Engineer: The target is the bacterial UPF0102 protein DSY50_07810: MLSFTRTLKHDFSGSTVKAGKTGEDLAVQYLLKKKCVILQRNYRRRSGEIDIVVKDGLDLVFVEVKTRRSHSFGTPFEAVSLKKQRQISKVALVYLTEHNFHDQPIRFDVIAISVEGKKAHVELLKNAFEYCG

The starting minibinder is: MSFKELFDSILKSMFKFEKRGKKSSKEAVEKLREAVRLVVENPEEFLEYMKSVMKQPDSSEYYRALFDMLFDLLESRGGGELVKELEEVLEEV

Backbone model:
Amino acid sequence: MLSFTRTLKHDFSGSTVKAGKTGEDLAVQYLLKKKCVILQRNYRRRSGEIDIVVKDGLDLVFVEVKTRRSHSFGTPFEAVSLKKQRQISKVALVYLTEHNFHDQPIRFDVIAISVEGKKAHVELLKNAFEYCG
Amino acid sequence: MSFKELFDSILKSMFKFEKRGKKSSKEAVEKLREAVRLVVENPEEFLEYMKSVMKQPDSSEYYRALFDMLFDLLESRGGGELVKELEEVLEEV
Repeated sequence: MLSFTRTLKHDFSGSTVKAGKTGEDLAVQYLLKKKCVILQRNYRRRSGEIDIVVKDGLDLVFVEVKTRRSHSFGTPFEAVSLKKQRQISKVALVYLTEHNFHDQPIRFDVIAISVEGKKAHVELLKNAFEYCG
Repeated sequence: MSFKELFDSILKSMFKFEKRGKKSSKEAVEKLREAVRLVVENPEEFLEYMKSVMKQPDSSEYYRALFDMLFDLLESRGGGELVKELEEVLEEV
């Protein structure tokens, strides 16, 4: 017998973290609340990986998700390293080419998630870096 | 257009994209699409080109990254057998 469970158990009062949810899941929920369309998750190629690809209005946005536990209160997230920026840039170019996007405005964002107990803080850093090959 | 000319042009487009931002992704995308088509149509010629490039110590690292991107694109279009053959050549060099 096949059983389907589709009940969402999220409580959005205070960004509560539910059992079994990842930082990436929280980022997706944040992006959906911002009216983004999720195009792809966990896009992996030999050139690298992109956590989330979304459409935000006219922009195609490549999103890196960073998660940490908040034992480091007040400490900002480390910037995405240049090596990681180059990796994401190359994979984004592969994505654009696979989907035949020629005149597509693109953007690279970072979503930083800090988890403290059952609460999560989600920050969006728009245009966190420019394409770099 | 030779493979040398095309791949040199792709690298230039990627460097321009890095320096200028907008618009350069279009040029790189178009050239990568053309590269995929040419490799599928001329696999033996590409193999010889790839061998020649990988013997040049100064630029081989940049071209290896380009070949990884090309292999990703070839695989997405059902070219997995060709990619395995090409990867074996790269491992021997």

Analyst: Every structure and binding outcome here is a computational prediction, not a measurement.

Engineer: The binder's Leu73, in helix 4, rests against the target's Val94, Thr97 and Glu98. True or false: L73H changes binding very little.

Analyst: False; predicted binding deteriorates sharply. His73 hydrogen-bonds to Thr97 but loses the other two contacts. A polar ring probably suits this spot poorly.

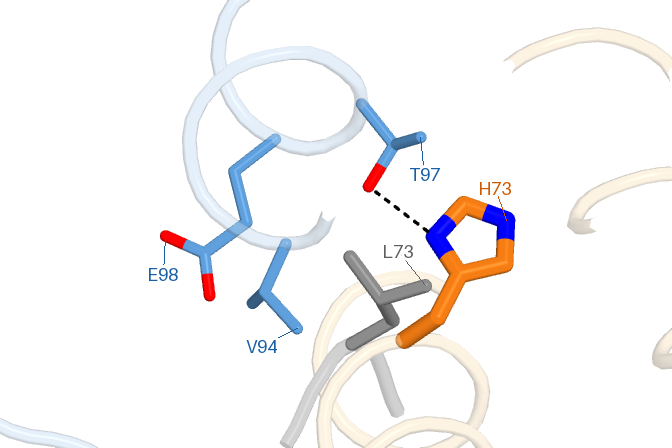
L73H beside the target's Val94, Thr97 and Glu98, with the old side chain gray, the new one orange and target residues blue. The close-ups each come from a single predicted structure, whose polar contacts are dashed; the discussion ignores those that don't recur across predictions.

Engineer: The binder's Ser76, on the same helix, touches the target's Glu98. Is S76L an improvement?

Analyst: No, it's predicted to be on par. Leucine keeps that contact and reaches the target's Arg45, but the binder's Arg33 loses a hydrogen bond to the target's Asn100. The changes may cancel, and the starting sequence remains the working design.

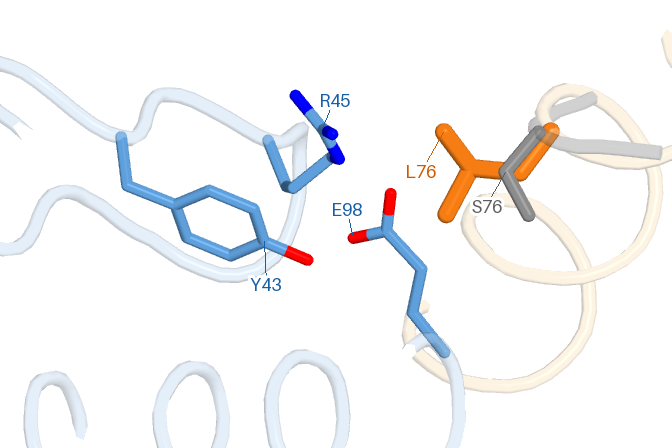
S76L with the target's Tyr43, Arg45 and Glu98.

Engineer: Rate S76K, at that same serine beside the target's Glu98.

Analyst: Harmful, most likely. Lysine still touches Glu98, but its positive charge lands near the target's Arg45. Since uncharged leucine is tolerated, repulsion is a plausible cause.

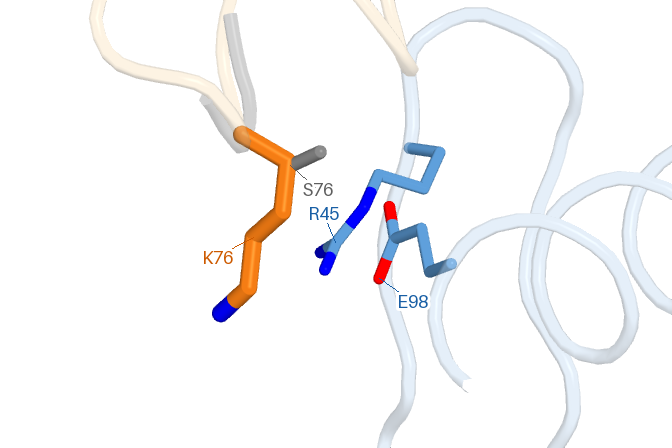
S76K with the target's Arg45 and Glu98.

Engineer: In binder helix 1, Met14 contacts the target's Leu93, and Phe17 its Ile106 and Tyr131. Does M14Y with F17I make a better or a worse binder?

Analyst: A worse one, by prediction. Tyr14 only grazes the target's Tyr131, Cys132 and Gly133, and Ile17 makes no lasting contact. Lost hydrophobic packing probably matters, though neither mutation can be blamed alone.

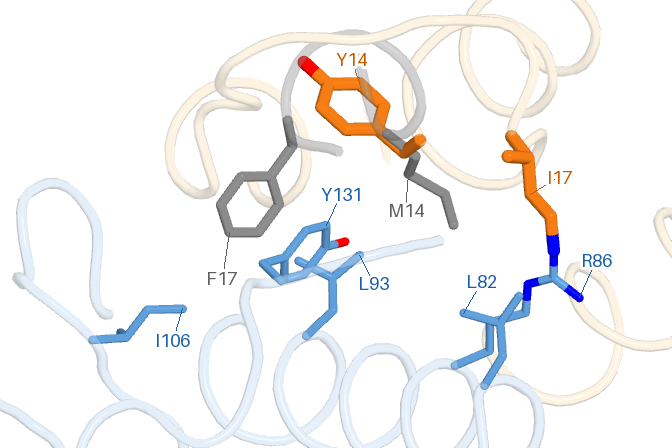
M14Y and F17I with the target's Leu93, Ile106 and Tyr131.

Engineer: How does L73I affect recognition, given that leucine's contacts with the target's Val94, Thr97 and Glu98?

Analyst: Predicted recognition looks essentially the same, so leucine stays. Isoleucine keeps only Thr97, while the binder's Arg77 gains hydrogen bonds to the target's Thr97 backbone and Asn100. Histidine loses the same contacts, so those bonds or isoleucine's nonpolar character may make the difference.

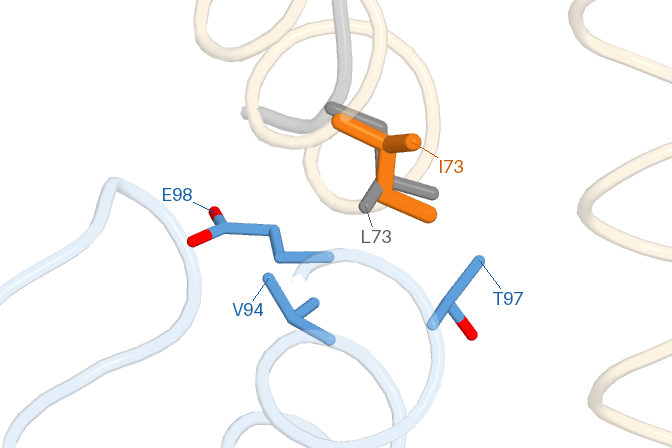
L73I with the target's Val94, Thr97 and Glu98.

Engineer: The binder's Ala28, in helix 2, meets the target's Leu93, and its Glu75, in helix 4, forms a salt bridge with the target's Arg46. Would A28M with E75F bind any differently?

Analyst: Yes, more weakly in the model. Met28 touches Leu93, but the binder's Met14 and Leu32 no longer do, and Phe75 has no stable target contact. Crowding, the missing salt bridge or both could be responsible.

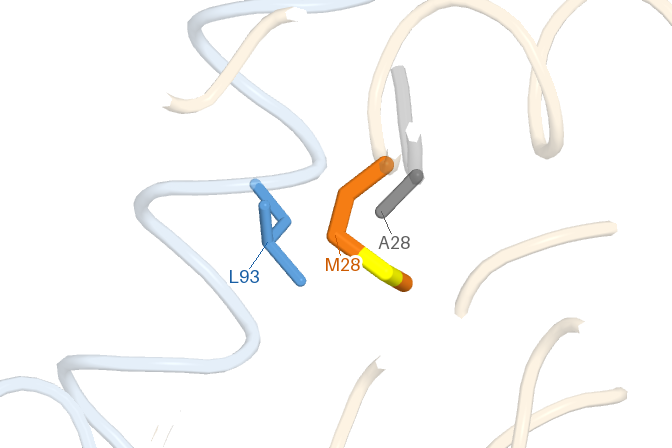
A28M with the target's Leu93.

Engineer: The binder's Lys26, in helix 2, lies against the target's His102 and Asp103, and its Ala65, in helix 4, against the target's Lys90. True or false: K26R with A65P changes binding very little.

Analyst: False; predicted binding improves, and this mutant becomes the working design. The contacts persist, and Arg26 adds a salt bridge to Asp103. Arginine's broad charged tip pairs well with carboxylates, and proline might stiffen its surroundings, but neither mutation is tested alone.

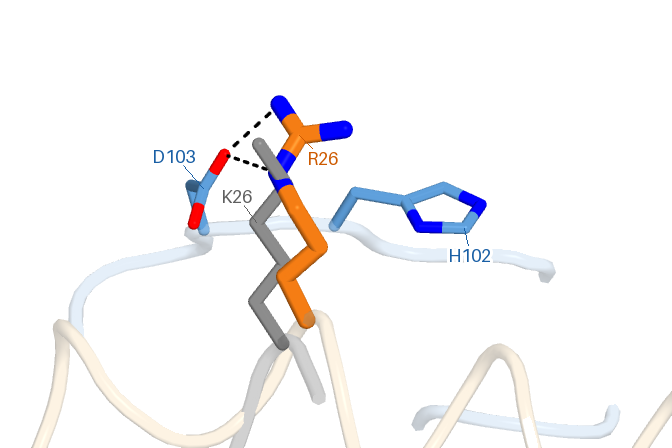
K26R with the target's His102 and Asp103.

Engineer: The binder's Leu32, in helix 2, sits against the target's Leu93. Is L32I an improvement?

Analyst: No, it's a predicted step backward. Isoleucine keeps Leu93 and adds the target's Thr97, so contacts don't explain the loss. Its branching near the backbone may suit the helix less well.

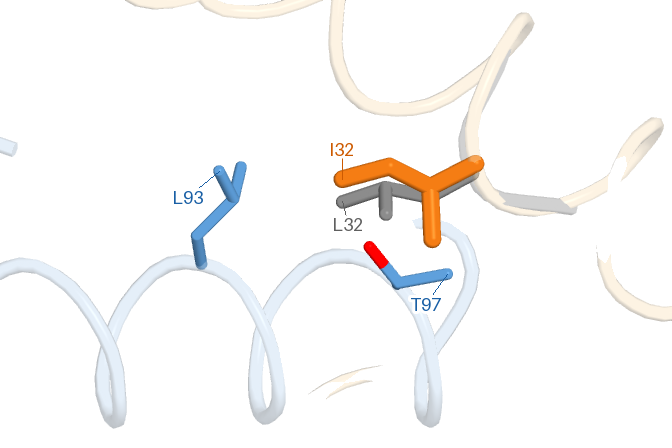
L32I with the target's Leu93 and Thr97.

Engineer: The binder's Met69, in helix 4, spans the target's Lys90, Leu93 and Val94, while its Glu75 pairs with the target's Arg46. Rate M69L with E75I.

Analyst: Very harmful, most likely. Leu69 keeps the same partners, but Ile75 touches Arg46 without a salt bridge, and the binder's Ala28, Pro65 and Phe71 lose contacts. Both mutants that remove Glu75 fare poorly, suggesting its charge matters, though each carries another mutation.

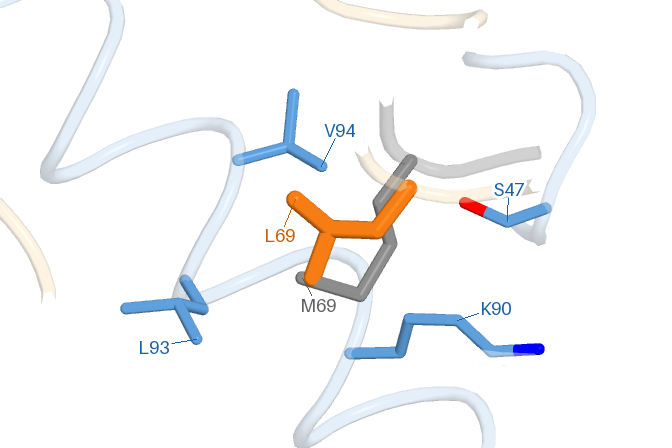
M69L with the target's Ser47, Lys90, Leu93 and Val94.

Engineer: In binder helix 4, Phe71 leans on the target's Arg46 and Ser76 on its Glu98. Is the binder better or worse with F71E and S76A?

Analyst: Much worse, by prediction. Both contacts survive, but Glu71 forms no salt bridge, and the binder's Leu73 loses the target's Val94. Removing the aromatic ring may unsettle local packing, though the cause is unclear.

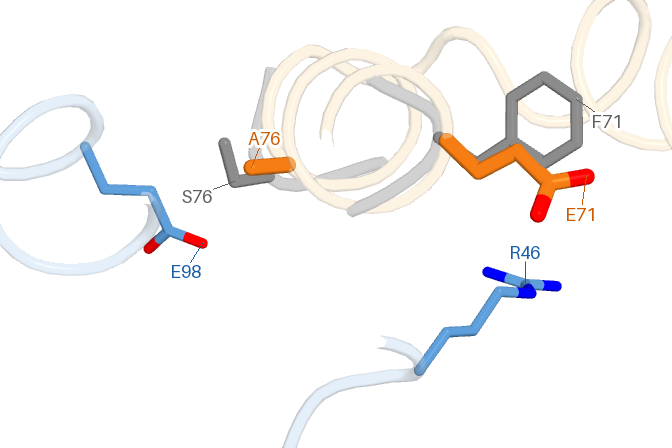
F71E and S76A with the target's Arg46 and Glu98.

Engineer: The binder's Asp68, also in helix 4, only brushes the target's Arg46 and Ser47. What does D68I do to recognition?

Analyst: Predicted recognition improves, and D68I joins the working design. Ile68 settles against Arg46, while the binder's Phe71 loses that contact. With the binder's Asp72, Glu75 and Glu87 already pairing with this arginine, a nonpolar surface against its side chain probably helps more than another acid.

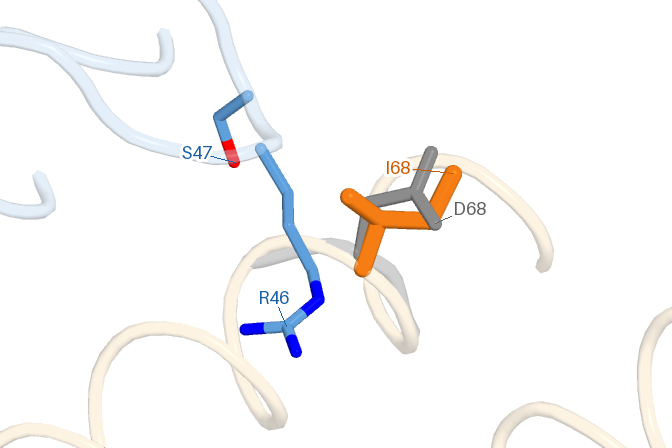
D68I with the target's Arg46 and Ser47.

Engineer: The binder's Glu18, in helix 1, touches the target's Tyr131 and Cys132, and its Pro65 the target's Lys90. Would E18A with P65D bind any differently?

Analyst: No, essentially no differently in the model, so neither is kept. Ala18 retains only Tyr131, and Asp65 forms a salt bridge with Lys90. That bridge could be offsetting a loss, or both changes could matter little.

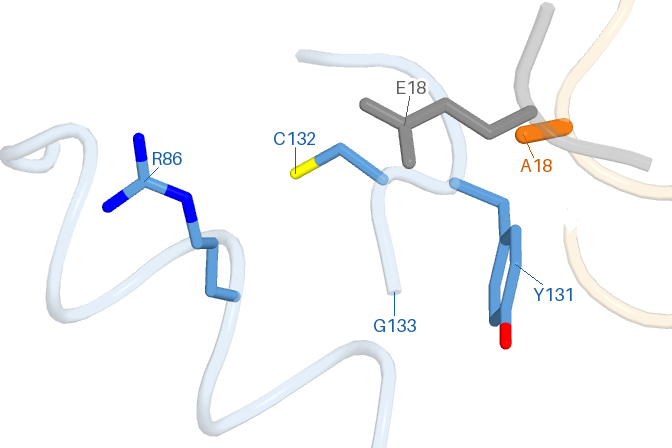
E18A with the target's Tyr131, Cys132 and Gly133.

Engineer: True or false: E18A alone, replacing the glutamate beside the target's Tyr131 and Cys132, changes binding very little.

Analyst: True, as predicted, and glutamate stays. Alanine again keeps only Tyr131, so the Cys132 contact seems dispensable. By comparison, P65D appears to offer no net gain over proline.

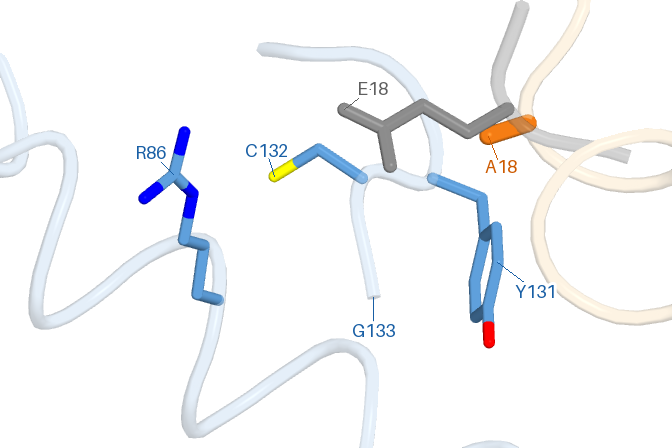
E18A alone with the target's Tyr131, Cys132 and Gly133.

Engineer: The binder's Ser25, in helix 2, skims the target's Leu96, Phe101 and His102, while its Gly80, in helix 5, has no regular target contact. Is S25L with G80K an improvement?

Analyst: No, it's a predicted step backward. Lys80 stays off the interface. Leu25 reaches the target's Ile106 and Tyr131, but the binder's Phe17 loses Ile106 and its Glu18 loses both partners. Leucine may be competing with helix 1 for space, though G80K could also contribute.

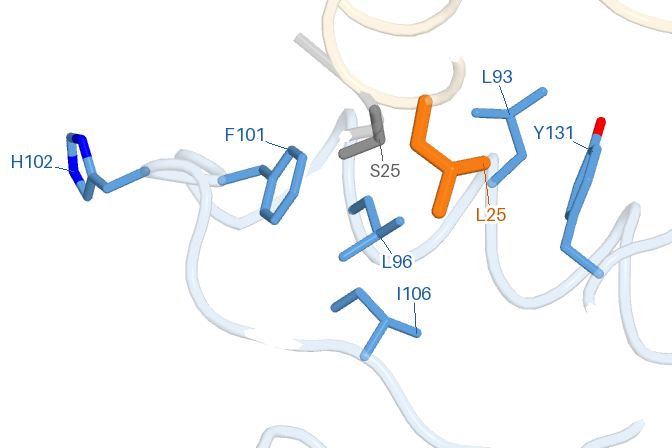
S25L with the target's Leu96, Phe101, His102, Ile106 and Tyr131.

Engineer: The binder's Asp72, in helix 4, touches the target's Arg45, Arg46 and Val94. It forms a salt bridge with Arg46 and hydrogen-bonds to that residue's backbone and to the target's Ser47. Rate D72Y.

Analyst: Severely harmful, most likely. The model no longer places the binder reliably, so new contacts can't be described. A bulky, uncharged ring presumably cannot replace a small carboxylate in that polar network.

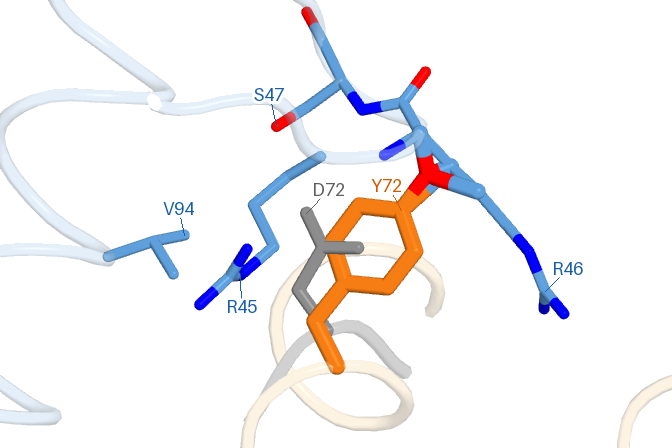
D72Y with the target's Arg45, Arg46, Ser47 and Val94.

Engineer: The binder's Phe17 contacts the target's Ile106 and Tyr131, and its Glu18 the target's Tyr131 and Cys132. Does F17W with E18M make a better or a worse binder?

Analyst: A worse one, by prediction. Trp17 adds the target's Leu93 and Leu96, and Met18 adds its Gly133, so the contacts offer no explanation. Either side chain might fit awkwardly despite touching more.

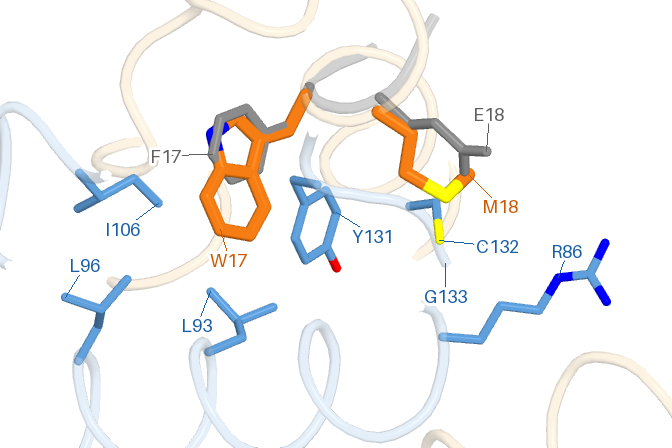
F17W and E18M with the target's Leu93, Leu96, Ile106, Tyr131, Cys132 and Gly133.

Engineer: How does M69F affect recognition, where methionine lies across the target's Lys90, Leu93 and Val94?

Analyst: Predicted recognition suffers greatly, and the binder's placement becomes uncertain. A rigid ring probably cannot fit where the slender, flexible methionine does.

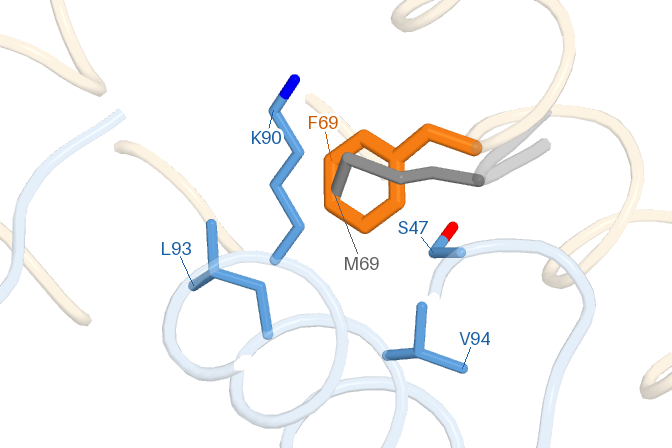
M69F with the target's Ser47, Lys90, Leu93 and Val94.

Engineer: Would E18L, at the glutamate touching the target's Tyr131 and Cys132, bind any differently from the working design?

Analyst: Yes, far more weakly in the model. Leu18 keeps Tyr131 and gains a backbone hydrogen bond with the target's Gly133. However, the binder's Met14 and Phe17 lose the target's Leu93 and Ile106, respectively. Since alanine is tolerated, leucine shifting helix 1 is a likelier cause than the missing charge.

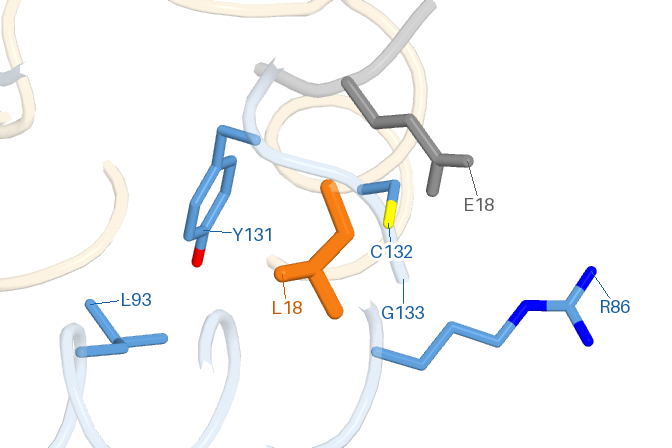
E18L with the target's Leu93, Tyr131, Cys132 and Gly133.

Engineer: The binder's Ser25 lightly touches the target's Leu96, Phe101 and His102, and its Ser76 meets the target's Glu98. True or false: S25L with S76L changes binding very little.

Analyst: False; predicted binding deteriorates. Leu76 adds the target's Arg45, and Leu25 contacts its Leu93, Leu96, Ile106 and Tyr131, but the binder's Phe17 again loses Ile106. S76L alone is neutral in the starting design, so suspicion falls on Leu25 crowding helix 1.

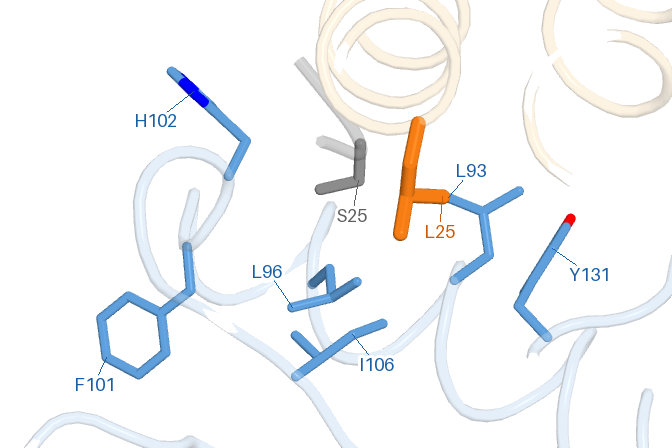
S25L with the target's Leu93, Leu96, Ile106 and Tyr131.

Engineer: Which design comes out best?

Analyst: The one carrying K26R, A65P and D68I, with a confidently modelled interface and far better predicted binding than the start: MSFKELFDSILKSMFKFEKRGKKSSREAVEKLREAVRLVVENPEEFLEYMKSVMKQPDSSEYYRPLFIMLFDLLESRGGGELVKELEEVLEEV

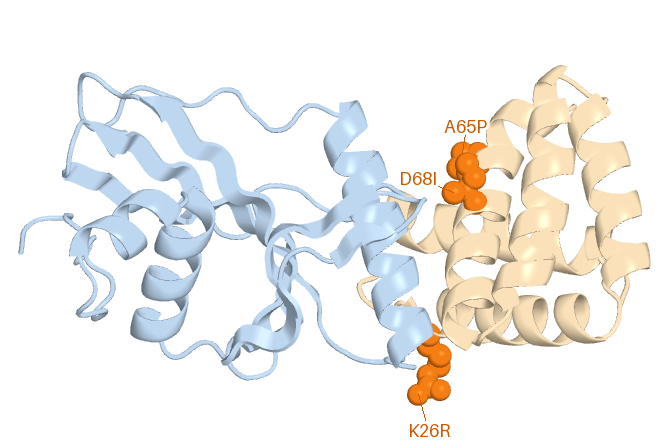
The final complex, with the target pale blue, the binder pale orange and side chains that differ from the start as orange spheres.

Engineer: What does this target want from a binder?

Analyst: The predictions favor acids around the target's Arg46, supplied by the binder's Asp72, Glu75 and Glu87, with nonpolar Ile68 alongside. For the target helix running from Lys90 to Glu98, they favor flexible Met69, Leu32, and leucine or isoleucine at binder position 73, supported by Met14, Ala28 and Val29. The binder's Phe17 covers the target's Ile106 and Tyr131, while its Arg26 and Arg33 engage the target's Asp103 and Asn100. Arg26 is favored together with Pro65, though aspartate also appears acceptable at 65.

On the binder, the predictions argue against aromatic rings at 69 and 72, histidine at 73, lysine at 76, isoleucine at 32, and leucine at 18 and probably 25. Extra contacts alone are a poor guide, especially when they displace existing packing.